Mutating a nanobody against ribosomal protein uL23

The target is bacterial large ribosomal subunit protein uL23: MHVFQVLKRPIITEKSTLLQEQNKYVFEILPRANKTQVREAVERAFDVNVTNVNIVMNAGENRRLRNGRWLRTSATKKAIVTVASGQTIQLFEGA

The starting nanobody, numbered sequentially along its chain: QVQLQESGGGLVQPGGSLRLSCAASGTKSNIYILGWYRQAPGKERELVASISRKGNTEYAESVEGRFTISRDNVKNTLYLQMNSLKPEDTAMYYCRDFFSDSWGQGTQVTVSS

All structures and binding outcomes here are computed by a model, not measured.

Round 1 tries K54G in CDR2, and by the model's reckoning the variant is a stronger binder than the starting design. The binder's Lys54 lies against the target's Asp47, which Gly54 only grazes. Meanwhile, the binder's Asn56 gains a hydrogen bond to Asp47, and its Asn30 gains one to the backbone of the target's Gln90. Dropping the long side chain may let the loop settle more comfortably. Gly54 is carried forward.

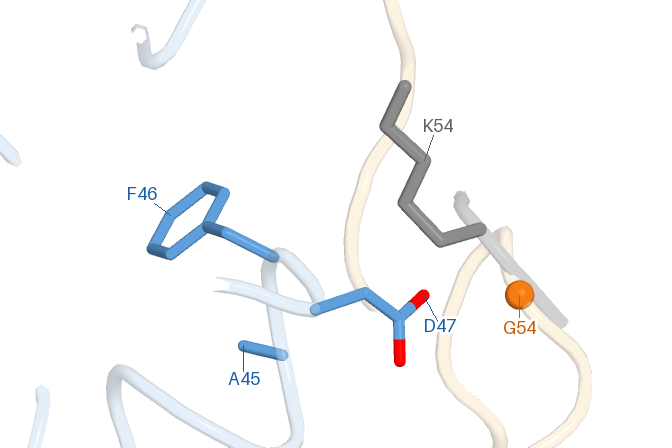
K54G near the target's Ala45, Phe46 and Asp47, with the old side chain in gray, the new one in orange and target residues in blue. Here and below, any dashes link polar atoms that lie close in one sampled model; the text follows the consensus of the predictions, so the two can differ.

Bearing S50G in round 2, the binder is predicted to bind much less strongly than the best design so far. Ser50, in CDR2, brushes the target's His2 and Phe4, while glycine brushes only Phe4. The binder's Leu47 shifts from His2 to the target's Met1, and its Phe98 loses the target's Gln5. Glycine probably leaves a gap and loosens this patch, so Ser50 stays.

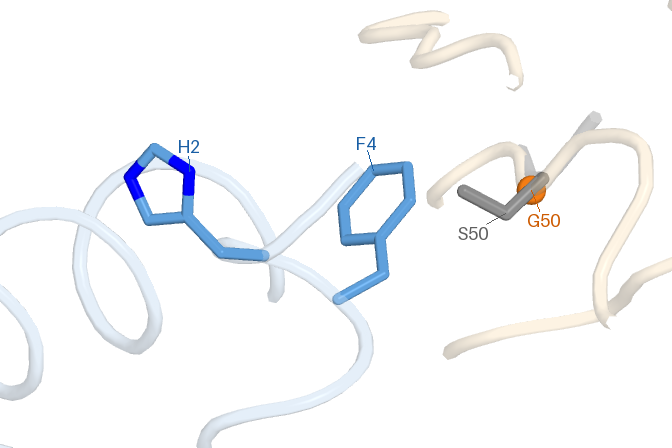
S50G beside the target's His2 and Phe4.

With S52R and F99L in round 3, predicted binding weakens sharply. The binder's Ser52 had rested on the target's Phe4 and Ala45, and its Phe99, in CDR3, on Leu7, Arg9, Pro10 and Phe46. The model cannot place the variant reliably. Arginine may be too big for serine's spot, but this round alone cannot separate the mutations, and both are dropped.

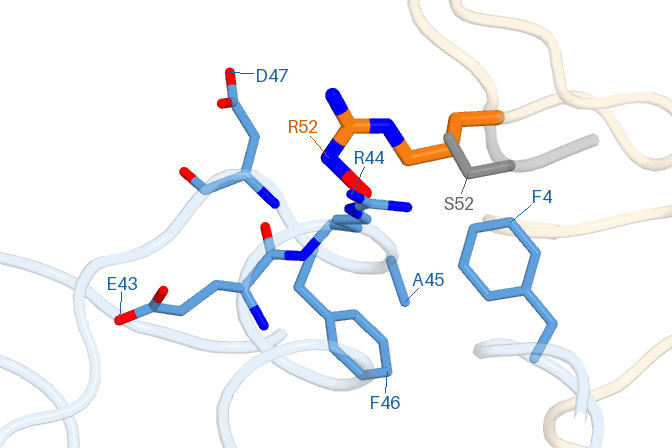
S52R with the target's Phe4, Glu43, Arg44, Ala45, Phe46 and Asp47.

Round 4, Y32L in CDR1, comes out as a large predicted setback. The binder's Tyr32 packs against the target's Phe46 and Gln90 and hydrogen-bonds to the Gln90 backbone. Leucine reaches Phe46 and Leu91, but its side chain cannot hydrogen-bond, and the binder's Asn30 loses its bond to Gln90 too. The site seems to want an aromatic ring carrying a donor, and Tyr32 stays.

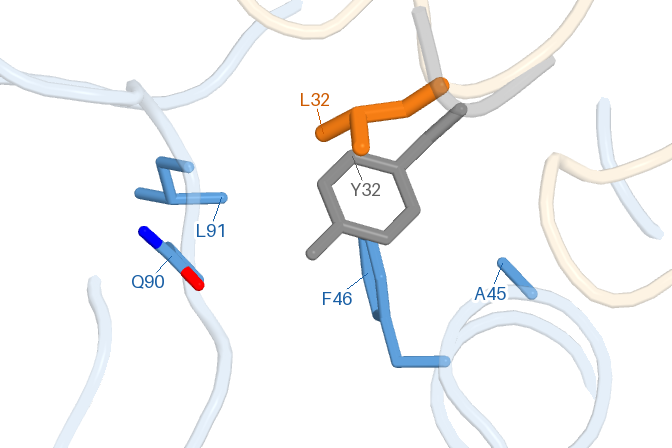
Y32L among the target's Ala45, Phe46, Gln90 and Leu91.

Round 5 combines K28I and G54F, which the model rates a weaker binder than the best design so far. In CDR1, Lys28 only skims the target's Glu93, and isoleucine finds no lasting partner. The binder's Phe54 lies across the target's Ala45, Phe46 and Asp47, but the hydrogen bonds gained in round 1 disappear. The ring may displace the loop, though either mutation could be responsible. Neither is kept.

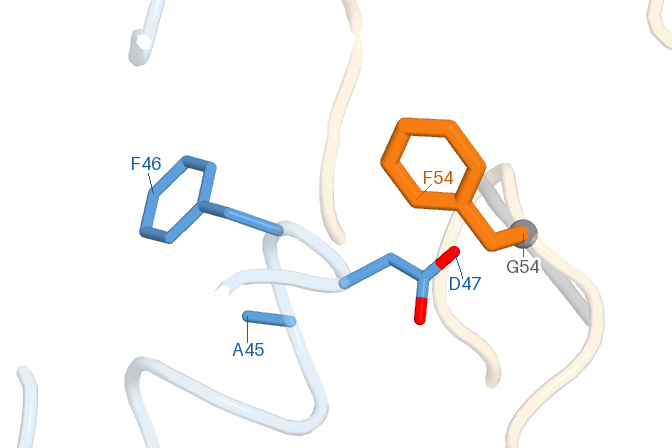
G54F against the target's Ala45, Phe46 and Asp47.

Carrying F99L alone in round 6, the binder is expected to hold the target less tightly. Leucine keeps the target's Pro10 and Phe46 but gives up Leu7 and Arg9, so it apparently cannot span the patch as the ring does. Phe99 stays. Since this variant still docks, S52R is the likely reason for the more severe result in round 3.

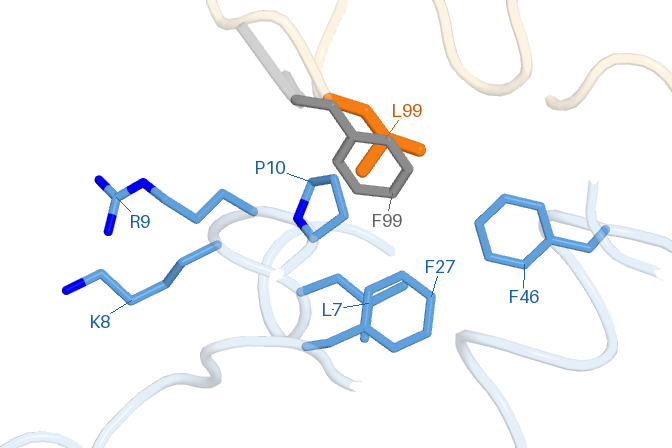
F99L with the target's Leu7, Lys8, Arg9, Pro10, Phe27 and Phe46.

With G54Y in round 7, modelled binding weakens. Like phenylalanine, tyrosine covers the target's Ala45, Phe46 and Asp47. The binder's Asn56 again loses its bond to Asp47, and its Phe98 loses the target's Gln5. This mutation comes alone, so it is better evidence that bulk here disturbs the neighbors by more than the extra packing repays. Gly54 remains.

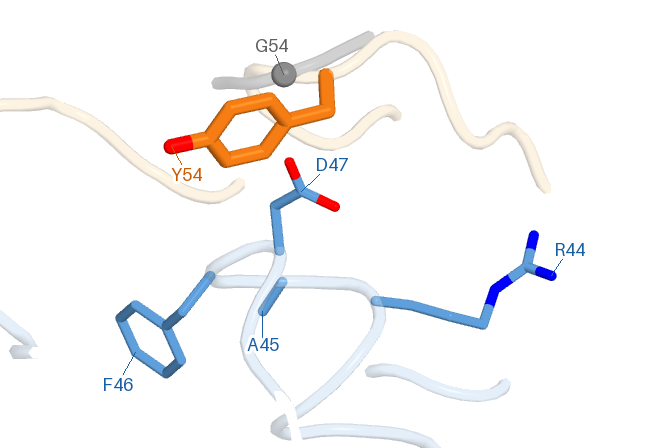
G54Y next to the target's Arg44, Ala45, Phe46 and Asp47.

Round 8 pairs S50Y with S52D, and the prediction is a major setback, with no dependable docked structure. Both of the binder's serines sit by the target's Phe4. A large ring at 50 could crowd that area, and a charge at 52 would be costly to bury against Phe4 and the target's Ala45. The effects cannot be told apart, and both serines stay.

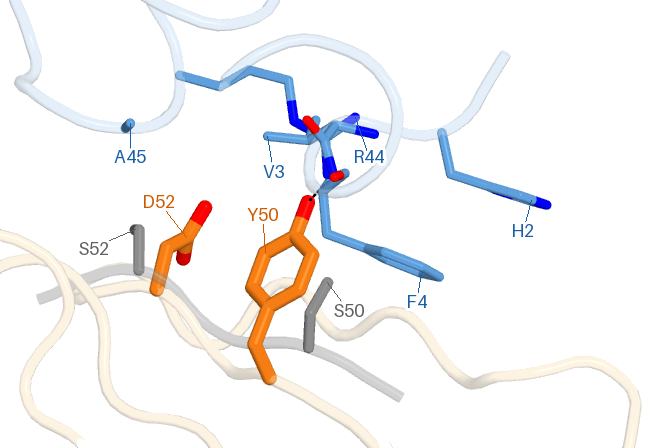
S50Y and S52D around the target's His2, Val3, Phe4, Arg44 and Ala45.

In round 9, the variant with I33V and F99L is computed to be a far weaker binder than the best design so far. Valine in CDR1 touches the same target residues as Ile33, Phe4 and Ala45, while the binder's Leu99 now holds only the target's Phe46. F99L alone costs less, which suggests that the methyl group lost at 33 matters, at least in this combination. Both are discarded.

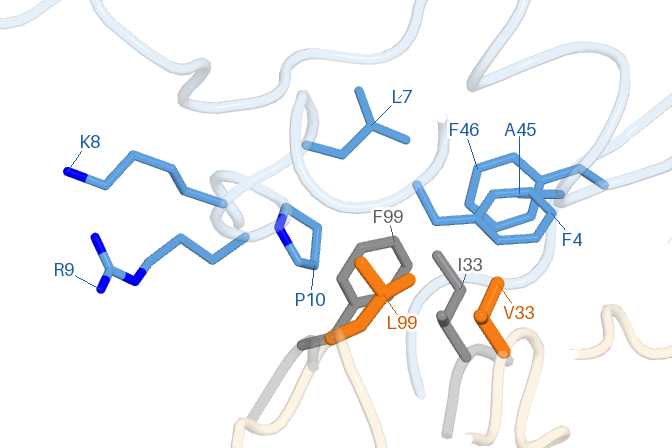
F99L and I33V with the target's Phe4, Leu7, Lys8, Arg9, Pro10, Ala45 and Phe46.

Bearing Y59F in round 10, the binder is predicted to bind with about the same strength. Either ring at this CDR2 position only grazes the target's His2, so the hydroxyl seems to do little for binding. The binder's Asn30 loses its bond to the target's Gln90 without evident cost. With nothing gained, Tyr59 is retained.

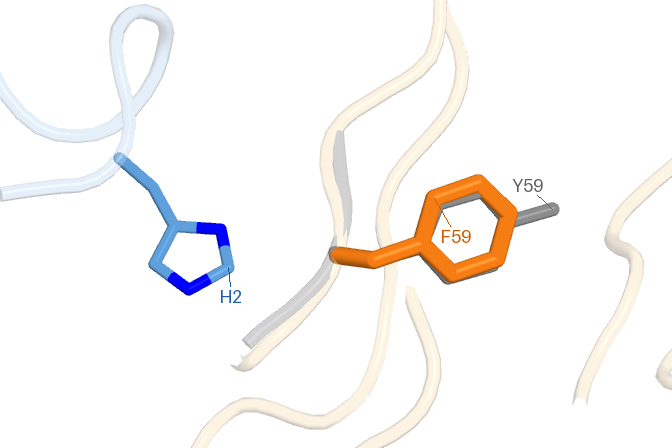
Y59F near the target's His2.

With L34M and G54Y in round 11, predicted binding falls. Neither leucine nor methionine at CDR1 position 34 keeps in touch with the target. Tyr54 again lies on the target's Ala45, Phe46 and Asp47, and the hydrogen bonds from round 1 are lost. The result resembles G54Y alone, so methionine offers no visible rescue, and neither is kept.

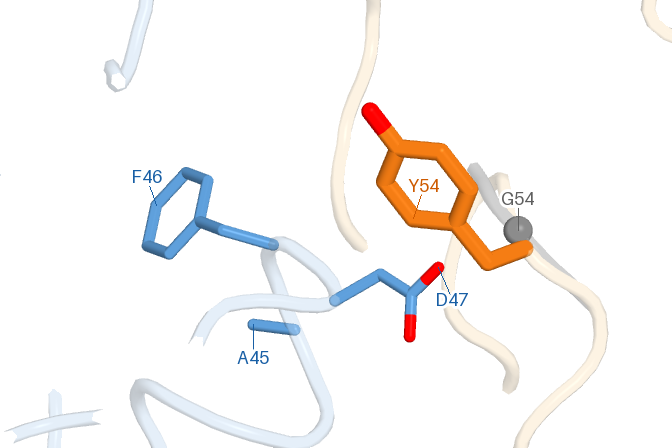
G54Y alongside the target's Ala45, Phe46 and Asp47.

Round 12 brings K28R and I33Y, a large setback in the calculation, and the variant has no reliable placement. The binder's Lys28 is peripheral, just reaching the target's Glu93, whereas its Ile33 sits directly on Phe4 and Ala45. Crowding by tyrosine is the more plausible cause, though it is not tested alone. Both are dropped.

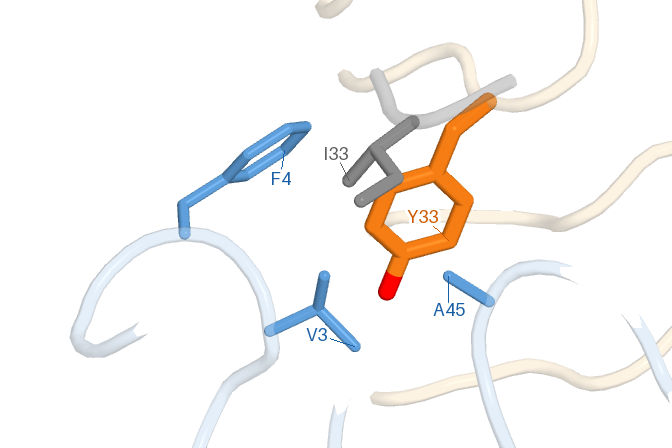
I33Y by the target's Val3, Phe4 and Ala45.

For round 13, the model rates the Y32W variant a stronger binder than the best design so far. Tryptophan, like tyrosine, packs against the target's Phe46 and Gln90 and hydrogen-bonds to the Gln90 backbone. The partners are unchanged, so they don't explain the gain. The broader indole may cover the surface better while its NH supplies the donor. Trp32 joins Gly54.

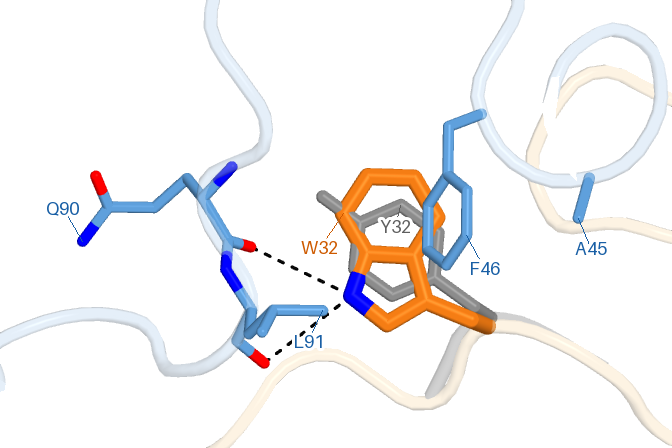
Y32W among the target's Ala45, Phe46, Gln90 and Leu91.

Carrying S50R and S52E in round 14, the binder is expected to bind far less strongly, and the model finds no convincing complex. The binder's Ser52 had been packing against the target's Phe4 and Ala45 and hydrogen-bonding to the Arg44 backbone, with Ser50 close to His2 and Phe4. Long charged side chains probably fit this tight area poorly, though neither can be singled out. Neither is adopted.

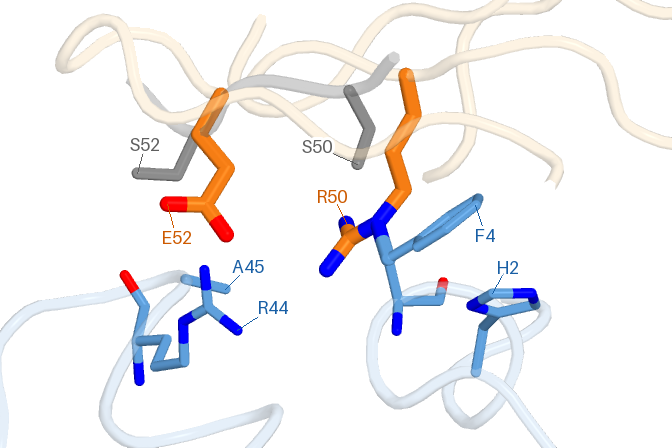
S52E and S50R with the target's His2, Phe4, Arg44 and Ala45.

With S50P and E58D in round 15, both in CDR2, predicted binding improves. Proline packs against the target's His2 and Phe4, which serine only brushed. Aspartate keeps glutamate's salt bridge to the target's Arg44, gives up Val3 and adds a hydrogen bond to His2. The binder's Asn56 trades its bonds to Asp47 and the Arg44 backbone for one to the Arg44 side chain. A compact ring and a shorter acid may make a snugger fit, but the credit is shared. Both are carried forward.

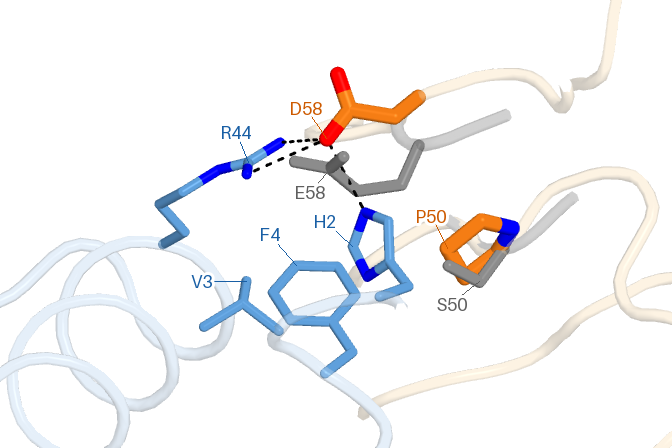
E58D and S50P with the target's His2, Val3, Phe4 and Arg44.

Round 16 tries the reversion W32Y, and the computed result is a setback. The binder's Trp32 now packs mainly against the target's Phe46 while bonding to the Gln90 backbone. Tyrosine keeps both interactions and also packs against Gln90 and Leu91, and the binder's Lys28 and Asn30 gain backbone hydrogen bonds to the target's Glu93 and Leu91. The added contacts don't explain the loss, but the preference matches round 13. Trp32 stays.

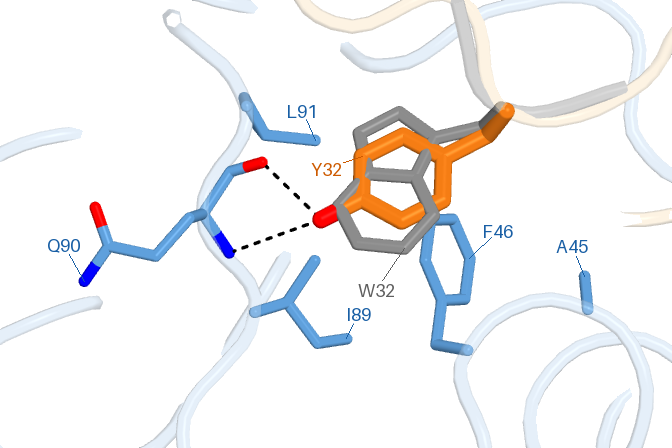
W32Y with the target's Ala45, Phe46, Ile89, Gln90 and Leu91.

In round 17, the F98I variant is by the model's estimate a much weaker binder than the best design so far. Phe98, in CDR3, rests on the target's Phe4, while isoleucine leaves it and only skims Leu7 and Lys8. The binder's Asp58 loses its salt bridge to the target's Arg44, and its Asn56 reverts to its earlier hydrogen bonds. The aromatic pairing may hold the wider interface in position, so Phe98 is kept.

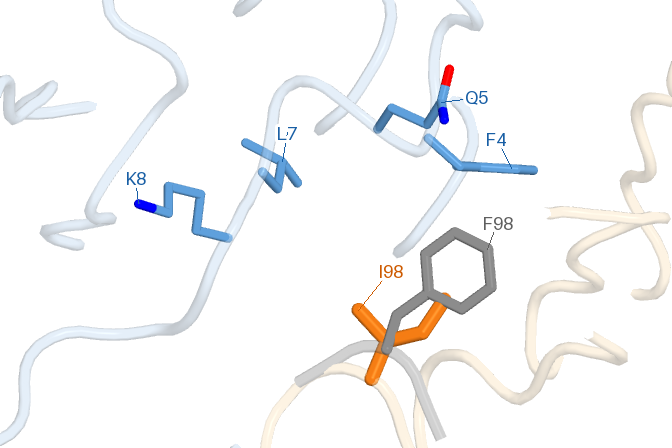
F98I near the target's Phe4, Gln5, Leu7 and Lys8.

Bearing T57I in round 18, the binder is predicted to bind much less strongly. Both residues at this CDR2 position only graze the target's Arg44, and the binder's distant Phe99 loses the target's Arg9. That hardly accounts for so large a drop. Threonine's hydroxyl may help shape the loop, but this is a guess. Thr57 stays.

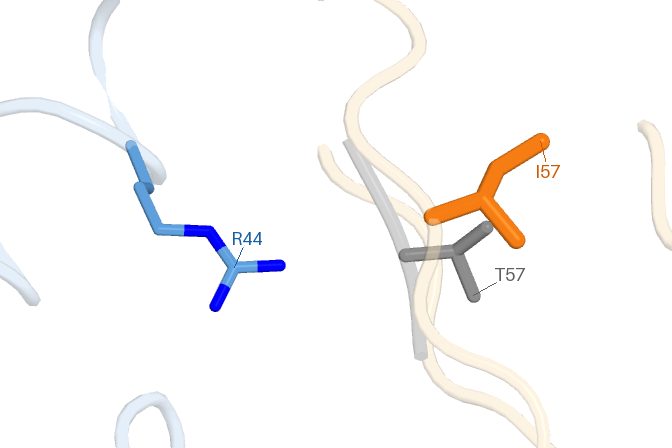
T57I beside the target's Arg44.

The best design overall is the one from round 15, carrying Y32W, S50P, K54G and E58D. It is predicted to bind far better than the starting nanobody, and the model is confident about its interface.

Its sequence is: QVQLQESGGGLVQPGGSLRLSCAASGTKSNIWILGWYRQAPGKERELVAPISRGGNTDYAESVEGRFTISRDNVKNTLYLQMNSLKPEDTAMYYCRDFFSDSWGQGTQVTVSS

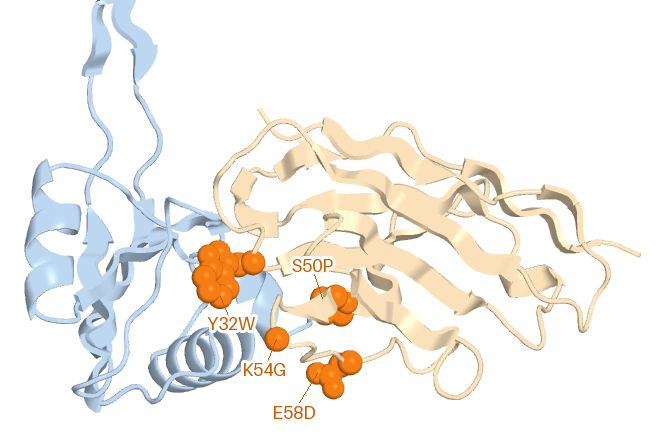
The final complex, with the target in pale blue, the binder in pale orange and the side chains that differ from the start as orange spheres.

So what does uL23 want from a binder? The predictions favor close, mostly nonpolar packing around the target's Phe4 and Phe46. On the binder, that means phenylalanine at 98 against Phe4, phenylalanine at 99 across Leu7, Arg9, Pro10 and Phe46, and isoleucine at 33 over Phe4 and Ala45. Position 32 does best with a large aromatic that can hydrogen-bond to the target's Gln90 backbone, with tryptophan ahead of tyrosine.

In CDR2, the predictions favor compact residues: serine at 52, glycine at 54, and proline at 50 together with aspartate at 58, where the acid meets the target's Arg44 and His2. The binder's Asn56 also engages Arg44, and Thr57 is best left in place despite its slight contact.

The predictions argue against aliphatic replacements for the rings at 32, 98 and 99, glycine at 50 and aromatic bulk at 54. Large or charged residues at 50 and 52 and a change of size at 33 also look unfavorable, though that evidence comes only from paired mutations.